The starting design is a nanobody (VHH) directed at an Hpt domain-containing protein from Bauldia, and modelling cannot place it on that target with any confidence. All structures and shifts in binding described here are computed, and none has been checked by measurement.

Target sequence: MSLHDAPPATSRRRLDAHRRPPIDMEHLKRQTFGDAELERRVLALFSREALRLVEKLKTTEAIDQRREVAHAIVGSARNVGAFPMADLAAQIEQSHAPVAGRLKALEQSVARTRDFISQYLGEG

Starting design: QVQLQESGGGLVQAGGSLRLTCALSERLFSDYVVGWFRQPPGKEREFVASLLVEDGSTHYTDSVKGRFTISRDNAENTLYLQMNSLKTEDTAVYYCAAAHLLNWIPSPSSAYWGQGTQVTVSS

Here is the predicted structure of the unmutated complex.
Amino acid sequence: MSLHDAPPATSRRRLDAHRRPPIDMEHLKRQTFGDAELERRVLALFSREALRLVEKLKTTEAIDQRREVAHAIVGSARNVGAFPMADLAAQIEQSHAPVAGRLKALEQSVARTRDFISQYLGEG
Amino acid sequence: QVQLQESGGGLVQAGGSLRLTCALSERLFSDYVVGWFRQPPGKEREFVASLLVEDGSTHYTDSVKGRFTISRDNAENTLYLQMNSLKTEDTAVYYCAAAHLLNWIPSPSSAYWGQGTQVTVSS
Repeated sequence: MSLHDAPPATSRRRLDAHRRPPIDMEHLKRQTFGDAELERRVLALFSREALRLVEKLKTTEAIDQRREVAHAIVGSARNVGAFPMADLAAQIEQSHAPVAGRLKALEQSVARTRDFISQYLGEG
Repeated sequence: QVQLQESGGGLVQAGGSLRLTCALSERLFSDYVVGWFRQPPGKEREFVASLLVEDGSTHYTDSVKGRFTISRDNAENTLYLQMNSLKTEDTAVYYCAAAHLLNWIPSPSSAYWGQGTQVTVSS
């Protein structure tokens, strides 16, 4: 097994082929016009708000209220480029069925995204 | 529910100056960003300058750096754009905008926009 030819293509290509990063940073940089301070503040706020909203979603039983919370997650996630999170929240927003499995998946996506933001901002 | 109204546009010769004013109907929270956009003839609306309400930090598109200054009156709900050394390429309708940081994609549904003020720079 030679490691001299190239980095393991599996690790790099599995990330590309398996799943997009939690936040599309090229998207966010376009939306913030290359303003690094705006970018950092948007990320910090989104990290807190995504957690708050998914926790609120977990305790919301009325279907109309659930859709409103899910809609807020979809909107803010798309704005910052958290597209995997937005897709999961949209499935909850559009569902007429019980959402427990989808809610768990969304919760995991929020956790991954918050971890990514923490690393990006250099916070412990 | 925030209403914005631009003023101060007009006709000016190249090399001249104008100061645009944006009156906001309400005081903005610290997690807002405000800014100026412009729409040149036949082109899409483009970013000019932004200011974060919390600490006053600013950002400019490259073509206006050193010539334009965005500022805000802390005692008033007023945003300014000082435009110096104007060029014919600066001719556009200028819009002010305000948005919550999480909704910073400037669009009709995610930001508050003024109606615009025309700036025409003649040679």

Residues are numbered sequentially along each chain, without an antibody numbering scheme. Each step alters the working design, the best one so far. Target residues are always marked as such; all others belong to the binder.

## Step 1: L52 in CDR2

Taken alone, the L52->V variant is predicted to bind less tightly than the starting design. Valine is shorter and branches nearer the backbone, but neither design has a reliable pose to explain the result. L52 stays.

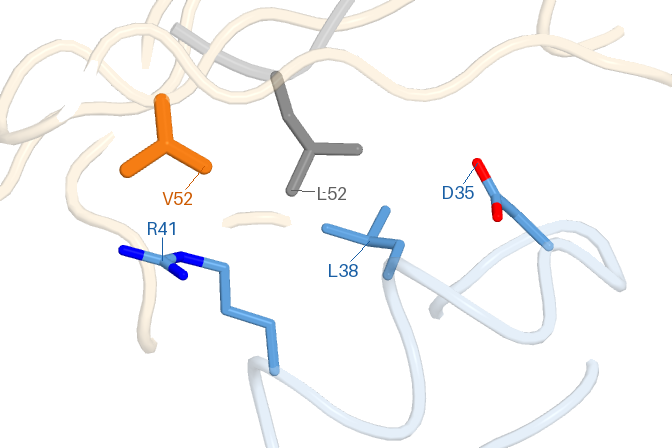
L52->V near target D35, L38 and R41, with the old side chain gray, the new one orange and target residues blue. Only one of the repeated predictions is pictured each time, with dashes for its possible hydrogen bonds; the description keeps to bonds found in a majority of the models.

## Step 2: D31 in CDR1

The change D31->G is computed to destabilize binding. It removes a negative charge and loosens the backbone, though with the pose still uncertain, neither effect can be blamed. D31 stays.

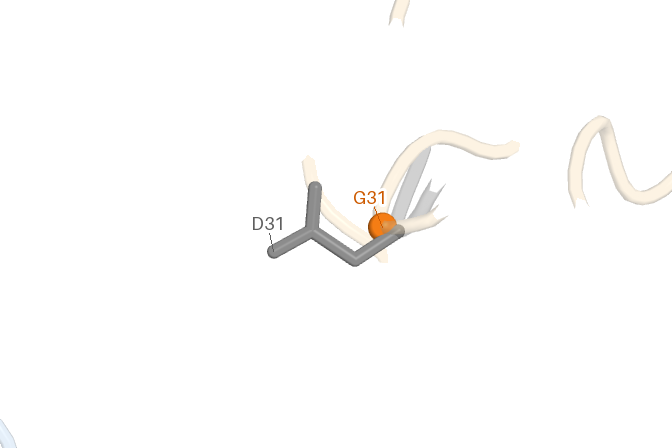
D31->G, with the old binder laid onto the new pose and no target residue close enough to draw.

## Step 3: L101 in CDR3

Under L101->F, predicted affinity goes down. A rigid aromatic ring replaces a smaller aliphatic side chain, and again there are no dependable contacts to interpret. Leucine remains.

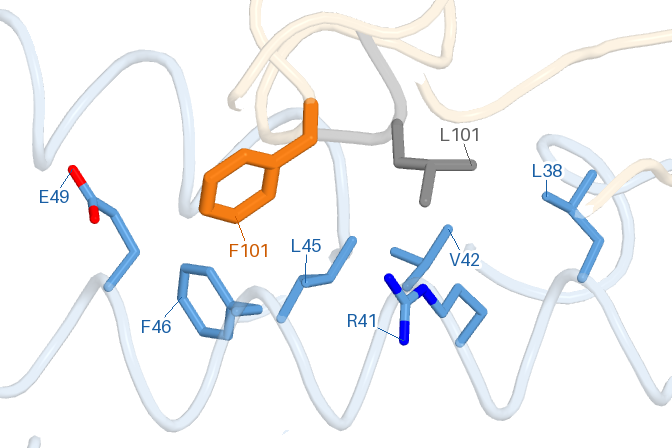
L101->F near target L38, R41, V42, L45, F46 and E49.

## Step 4: P106 in CDR3

For P106->G, predicted binding is higher. The binder now settles into a credible pose, with G106 just brushing target Q31. So light a contact explains little; more plausibly, removing proline's ring lets CDR3 adopt a shape that fits. This becomes the working design.

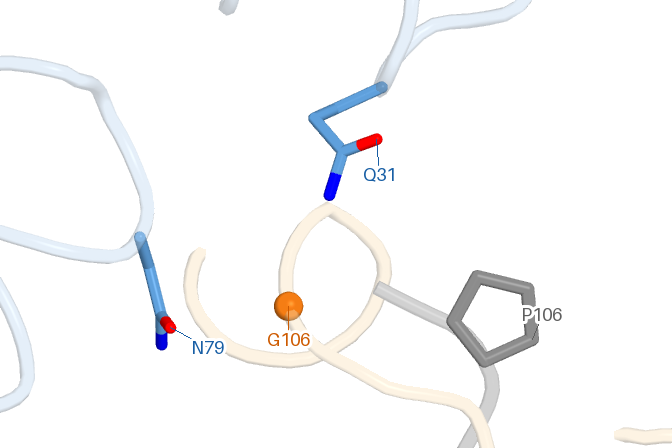
P106->G near target Q31 and N79, with the old binder laid onto the new pose.

## Step 5: N103 in CDR3

By itself, N103->P is expected to bind far less tightly than the working design. N103 only grazes target N79, yet with proline the pose becomes unreliable. Proline restricts the backbone and lacks an amide hydrogen, which may disrupt the loop. N103 stays.

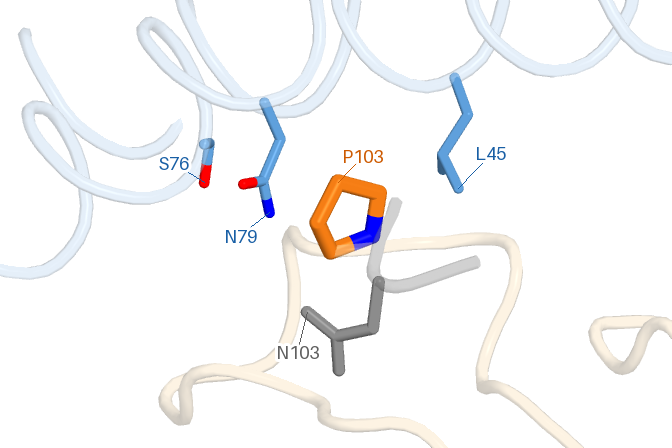
N103->P near target L45, S76 and N79, with the variant laid onto the earlier design's pose.

## Step 6: H100 in CDR3

The computed verdict on H100->L is destabilizing for binding. Histidine lightly touches target L45, while leucine makes no lasting contact. Packing also disappears between F37 and target F33, L52 and target E37, and W104 and target L38. Histidine may help position its neighbours, and it is retained.

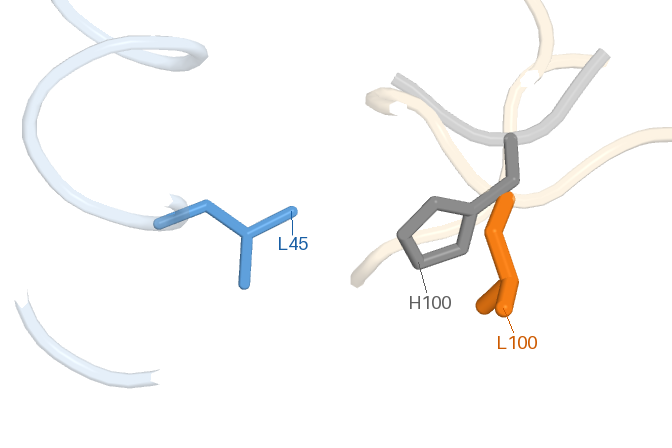
H100->L beside target L45.

## Step 7: L101 and I105 in CDR3

Under L101->I with I105->Y, predicted affinity falls sharply. Beforehand, L101 packs against target L38, R41, V42 and L45, and I105 against target Q31. Afterwards no trustworthy pose remains. Either the shifted branch at 101 or the bulky ring at 105 could spoil the fit, and both are dropped.

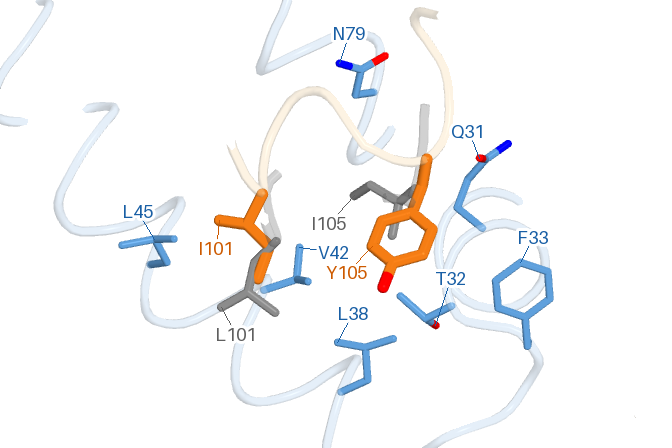
L101->I and I105->Y near target Q31, T32, F33, L38, V42, L45 and N79.

## Step 8: H100 and N103 in CDR3

For H100->F with N103->Q, modelled binding is lower. F100 loses histidine's light touch on target L45, while Q103 grazes target N79 as asparagine did. L102 gains packing on target E49, and D55 no longer sits near the like charge of target E37, but L52 loses target E37 and L38. That lost packing may outweigh the gains. Neither change is kept.

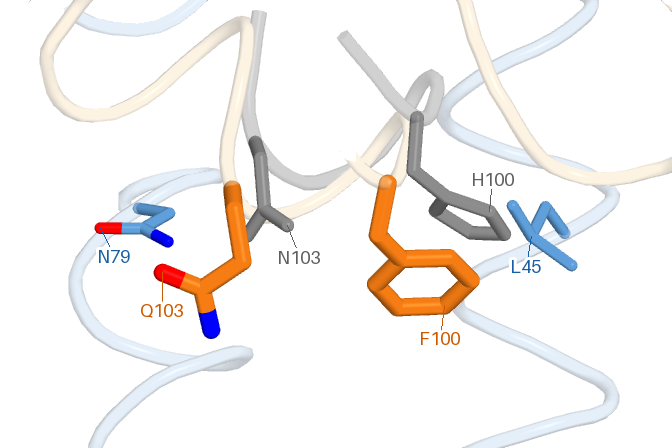
H100->F and N103->Q near target L45 and N79.

## Step 9: G106 in CDR3

On its own, the G106->E variant is predicted to bind less tightly than the working design. Glutamate still brushes target Q31 and adds a light touch on target N79, while L102 gains packing on target E49 and S76. These contacts do not explain the decline. Since glycine outperforms both proline and glutamate, flexibility or small size probably matters here. G106 stays.

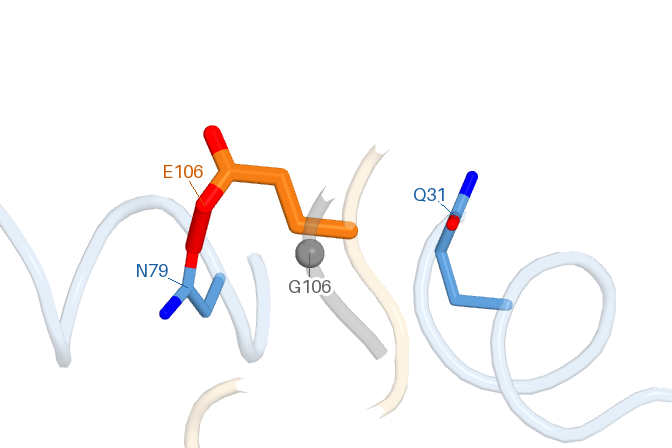
G106->E near target Q31 and N79.

## Step 10: D31 in CDR1, I105 in CDR3

Together, D31->S and I105->T are computed to destabilize binding severely. D31 has no stable target contact beforehand, whereas I105 rests against target Q31. With the two small polar replacements, the pose becomes uncertain. Their effects cannot be separated, and both are discarded.

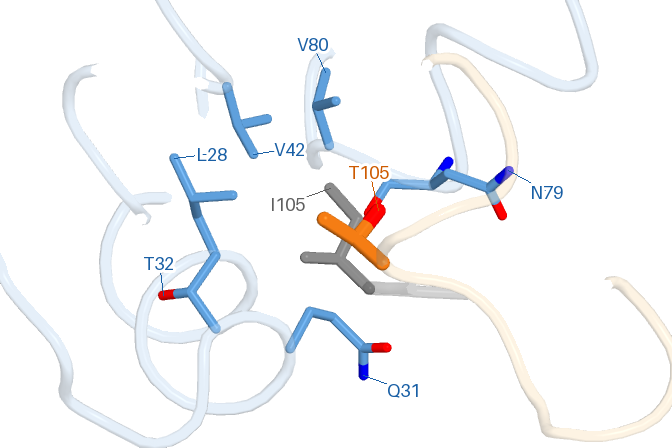
I105->T near target L28, Q31, T32, V42, N79 and V80.

## Step 11: S57 in CDR2, I105 in CDR3

Under S57->R with I105->P, predicted affinity goes up. Serine only skims target E37, but the long, positive arginine packs against target D35 and forms salt bridges with both it and target E37. P105 trades isoleucine's packing on target Q31 for light touches on target Q31 and N79.

Elsewhere, H59 moves its hydrogen bond from the backbone of target F33 to target D35, the W104 backbone bonds to target N79, and L102 packs on target E49. F37 loses target F33, and L52 loses target E37. Charge pairing and a stiffer CDR3 could each contribute. Both changes enter the working design.

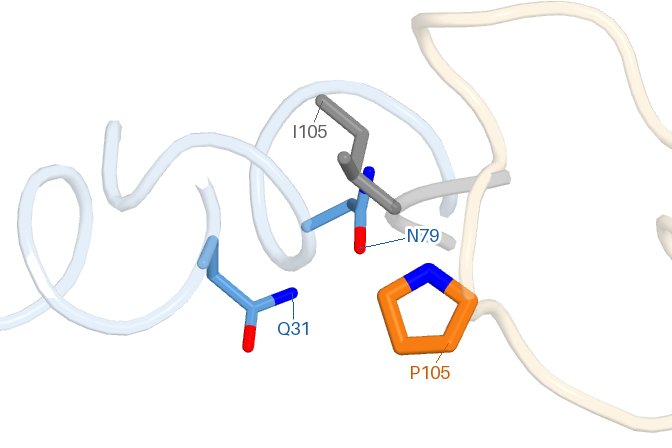
I105->P near target Q31 and N79, with the old binder laid onto the new pose.

## Step 12: V33 in CDR1

For V33->A, predicted binding is much higher. Neither side chain makes sustained contact with the target, so the effect appears indirect. The S30 backbone now hydrogen-bonds to target R41, while D31 forms a salt bridge with that arginine and packs on target L45.

In exchange, D55 loses its salt bridge to target R41, R57 its packing on target D35, and L101 its packing on target V42. The smaller alanine may give CDR1 room to settle against the target helix. A33 is carried forward.

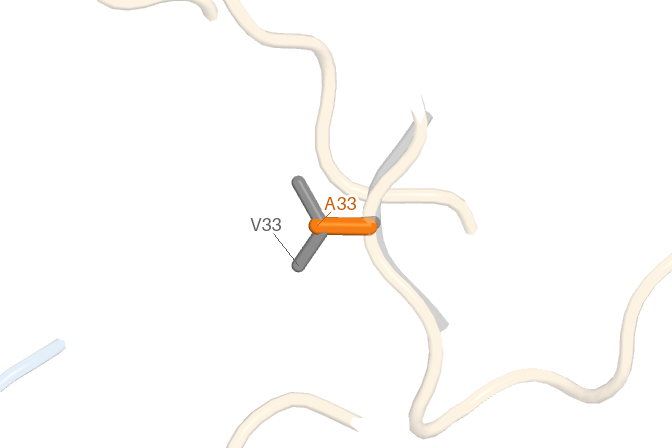
V33->A, with no target residue close enough to draw.

## Step 13: L101 in CDR3

Taken alone, L101->A is expected to bind far less tightly than the working design. Leucine lies against target L38, R41 and L45, and with alanine the pose is no longer dependable. A methyl group probably cannot fill this largely hydrophobic patch. L101 stays.

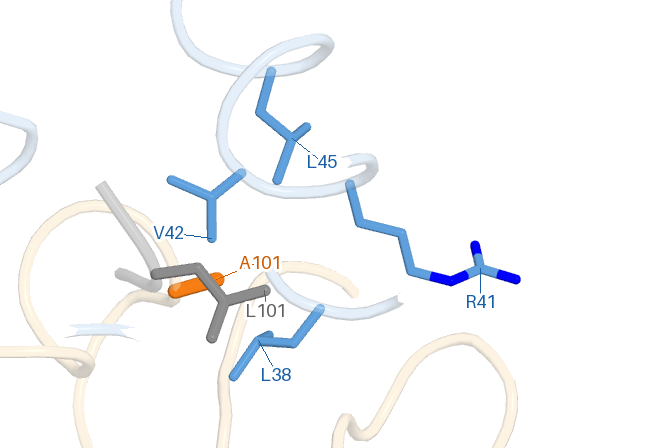
L101->A near target L38, R41, V42 and L45.

## Step 14: S50 in CDR2, L101 in CDR3

The pair S50->P and L101->F is computed to be strongly destabilizing for binding. S50 grazes target F33 and L101 covers its helical patch, but the variant has no convincing pose. Proline may distort the strand at 50. Phenylalanine also fared worse alone in step 3, suggesting that 101 needs leucine's shape as well as its hydrophobicity. Neither is kept.

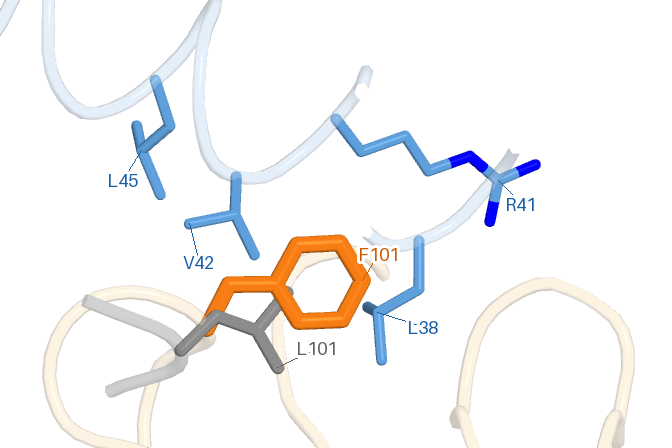
L101->F near target L38, R41, V42 and L45.

## Step 15: P105 in CDR3

Under P105->I, which restores the original residue, predicted affinity goes down. Proline packs against target Q31 and F33, while isoleucine reaches target Q31, V42, N79 and V80, and R57 gains packing on target E37. However, the W104 and G106 backbones lose their hydrogen bonds to target N79, and D31 its salt bridge to target R41. Proline appears to hold the loop in a bonding geometry worth more than extra packing. It stays.

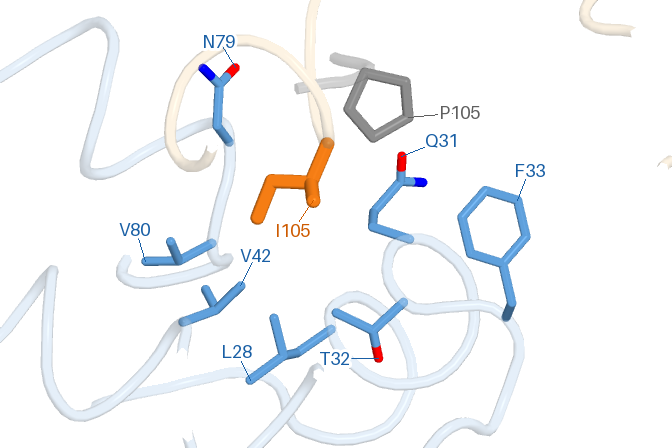
P105->I near target L28, Q31, T32, F33, V42, N79 and V80.

## Step 16: W104 in CDR3

For W104->L, modelled binding is much lower. Leucine keeps the backbone hydrogen bond to target N79 and adds one to target Q31, but packs on target L38 instead of target F33, which F37 picks up. Target R41 gains L52 and D55 as partners while losing the S30 hydrogen bond, D31 salt bridge and E54 packing. Tryptophan's broad ring probably sets how the whole binder sits, and it is retained.

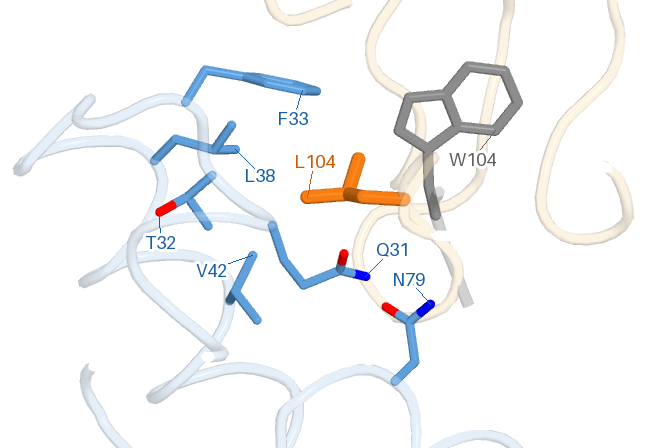
W104->L near target Q31, T32, F33, L38, V42 and N79.

## Step 17: L102 in CDR3

By itself, L102->G is predicted to bind far less tightly than the working design. Leucine packs against target L45, F46 and E49, and its backbone hydrogen-bonds to target N79. Glycine merely skims target S76, N79 and V80, and the salt bridge from D31 to target R41 also goes. The loop has likely lost a hydrophobic anchor. L102 stays.

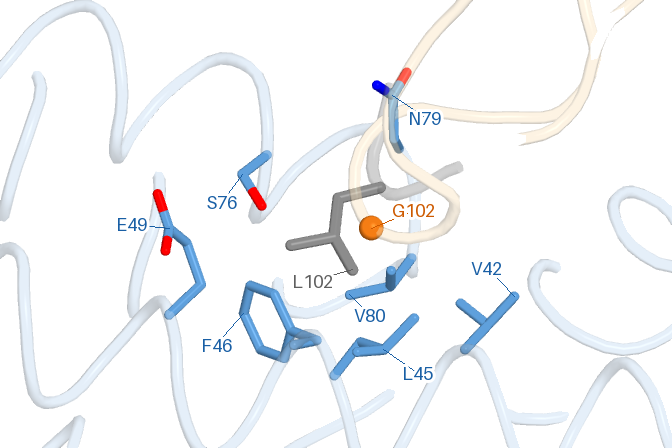
L102->G near target V42, L45, F46, E49, S76, N79 and V80.

## Step 18: R57 in CDR2, N103 in CDR3

The computed verdict on R57->S with N103->Y is strongly destabilizing for binding. Serine gives up the salt bridge to target D35. Tyrosine replaces a hydrogen bond to the backbone of target S76 with packing on target G75 and S76.

H100 gains packing on target L45, and L102 on target S76. Lost are the backbone hydrogen bonds from S30 to target R41 and G106 to target N79, along with D31's packing on target L45. The added packing seems a poor substitute for the polar bonds, though neither change can be singled out. Both are dropped.

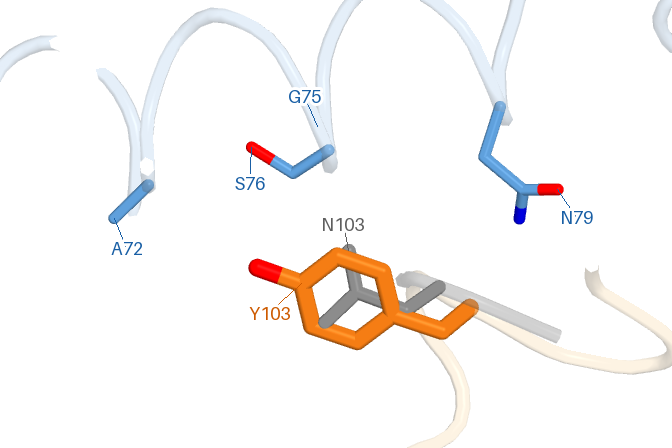
N103->Y near target A72, G75, S76 and N79.

## What this target wants

The best design overall comes from step 12 and carries V33->A, S57->R, I105->P and P106->G. It has a confidently modelled interface and is predicted to bind far better than the start.

Final design: QVQLQESGGGLVQAGGSLRLTCALSERLFSDYAVGWFRQPPGKEREFVASLLVEDGRTHYTDSVKGRFTISRDNAENTLYLQMNSLKTEDTAVYYCAAAHLLNWPGSPSSAYWGQGTQVTVSS

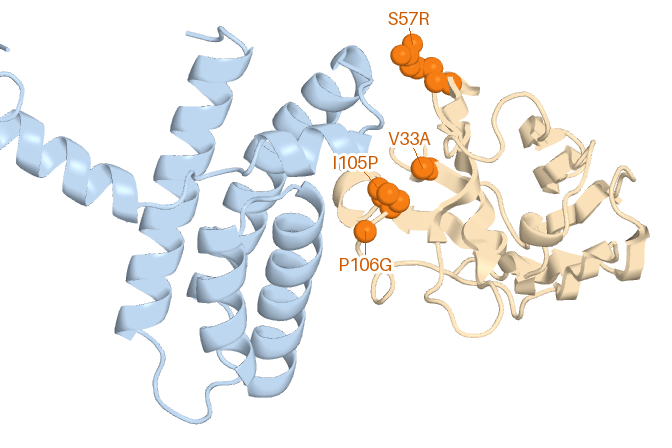
The whole final complex, with the target pale blue, the binder pale orange and side chains that differ from the start as orange spheres.

The predictions favor a hydrophobic core supplied by CDR3: leucine at 101 against target L38, R41 and L45, leucine at 102 against target L45, F46 and E49, and tryptophan at 104 against target F33. F47 and H59 also cover target F33, and L52 meets target L38.

They also favor a loop shaped to hydrogen-bond target N79 through the backbones of 102, 104 and 106, apparently helped by proline at 105 and glycine at 106. N103 bonds to the backbone of target S76, and S107 rests on target G75.

Around this core, the favored design complements the target's charges. D31, E54 and the S30 backbone engage target R41, seemingly aided by a small residue at 33, while H59 and R57 engage target D35, although R57 was never tested alone.

The predictions argue against shrinking 101, 102 or 104, placing phenylalanine at 101 or proline at 103, and replacing H100 with leucine. Above all, they disfavor extra packing that comes at the cost of the bonds to target N79 and R41.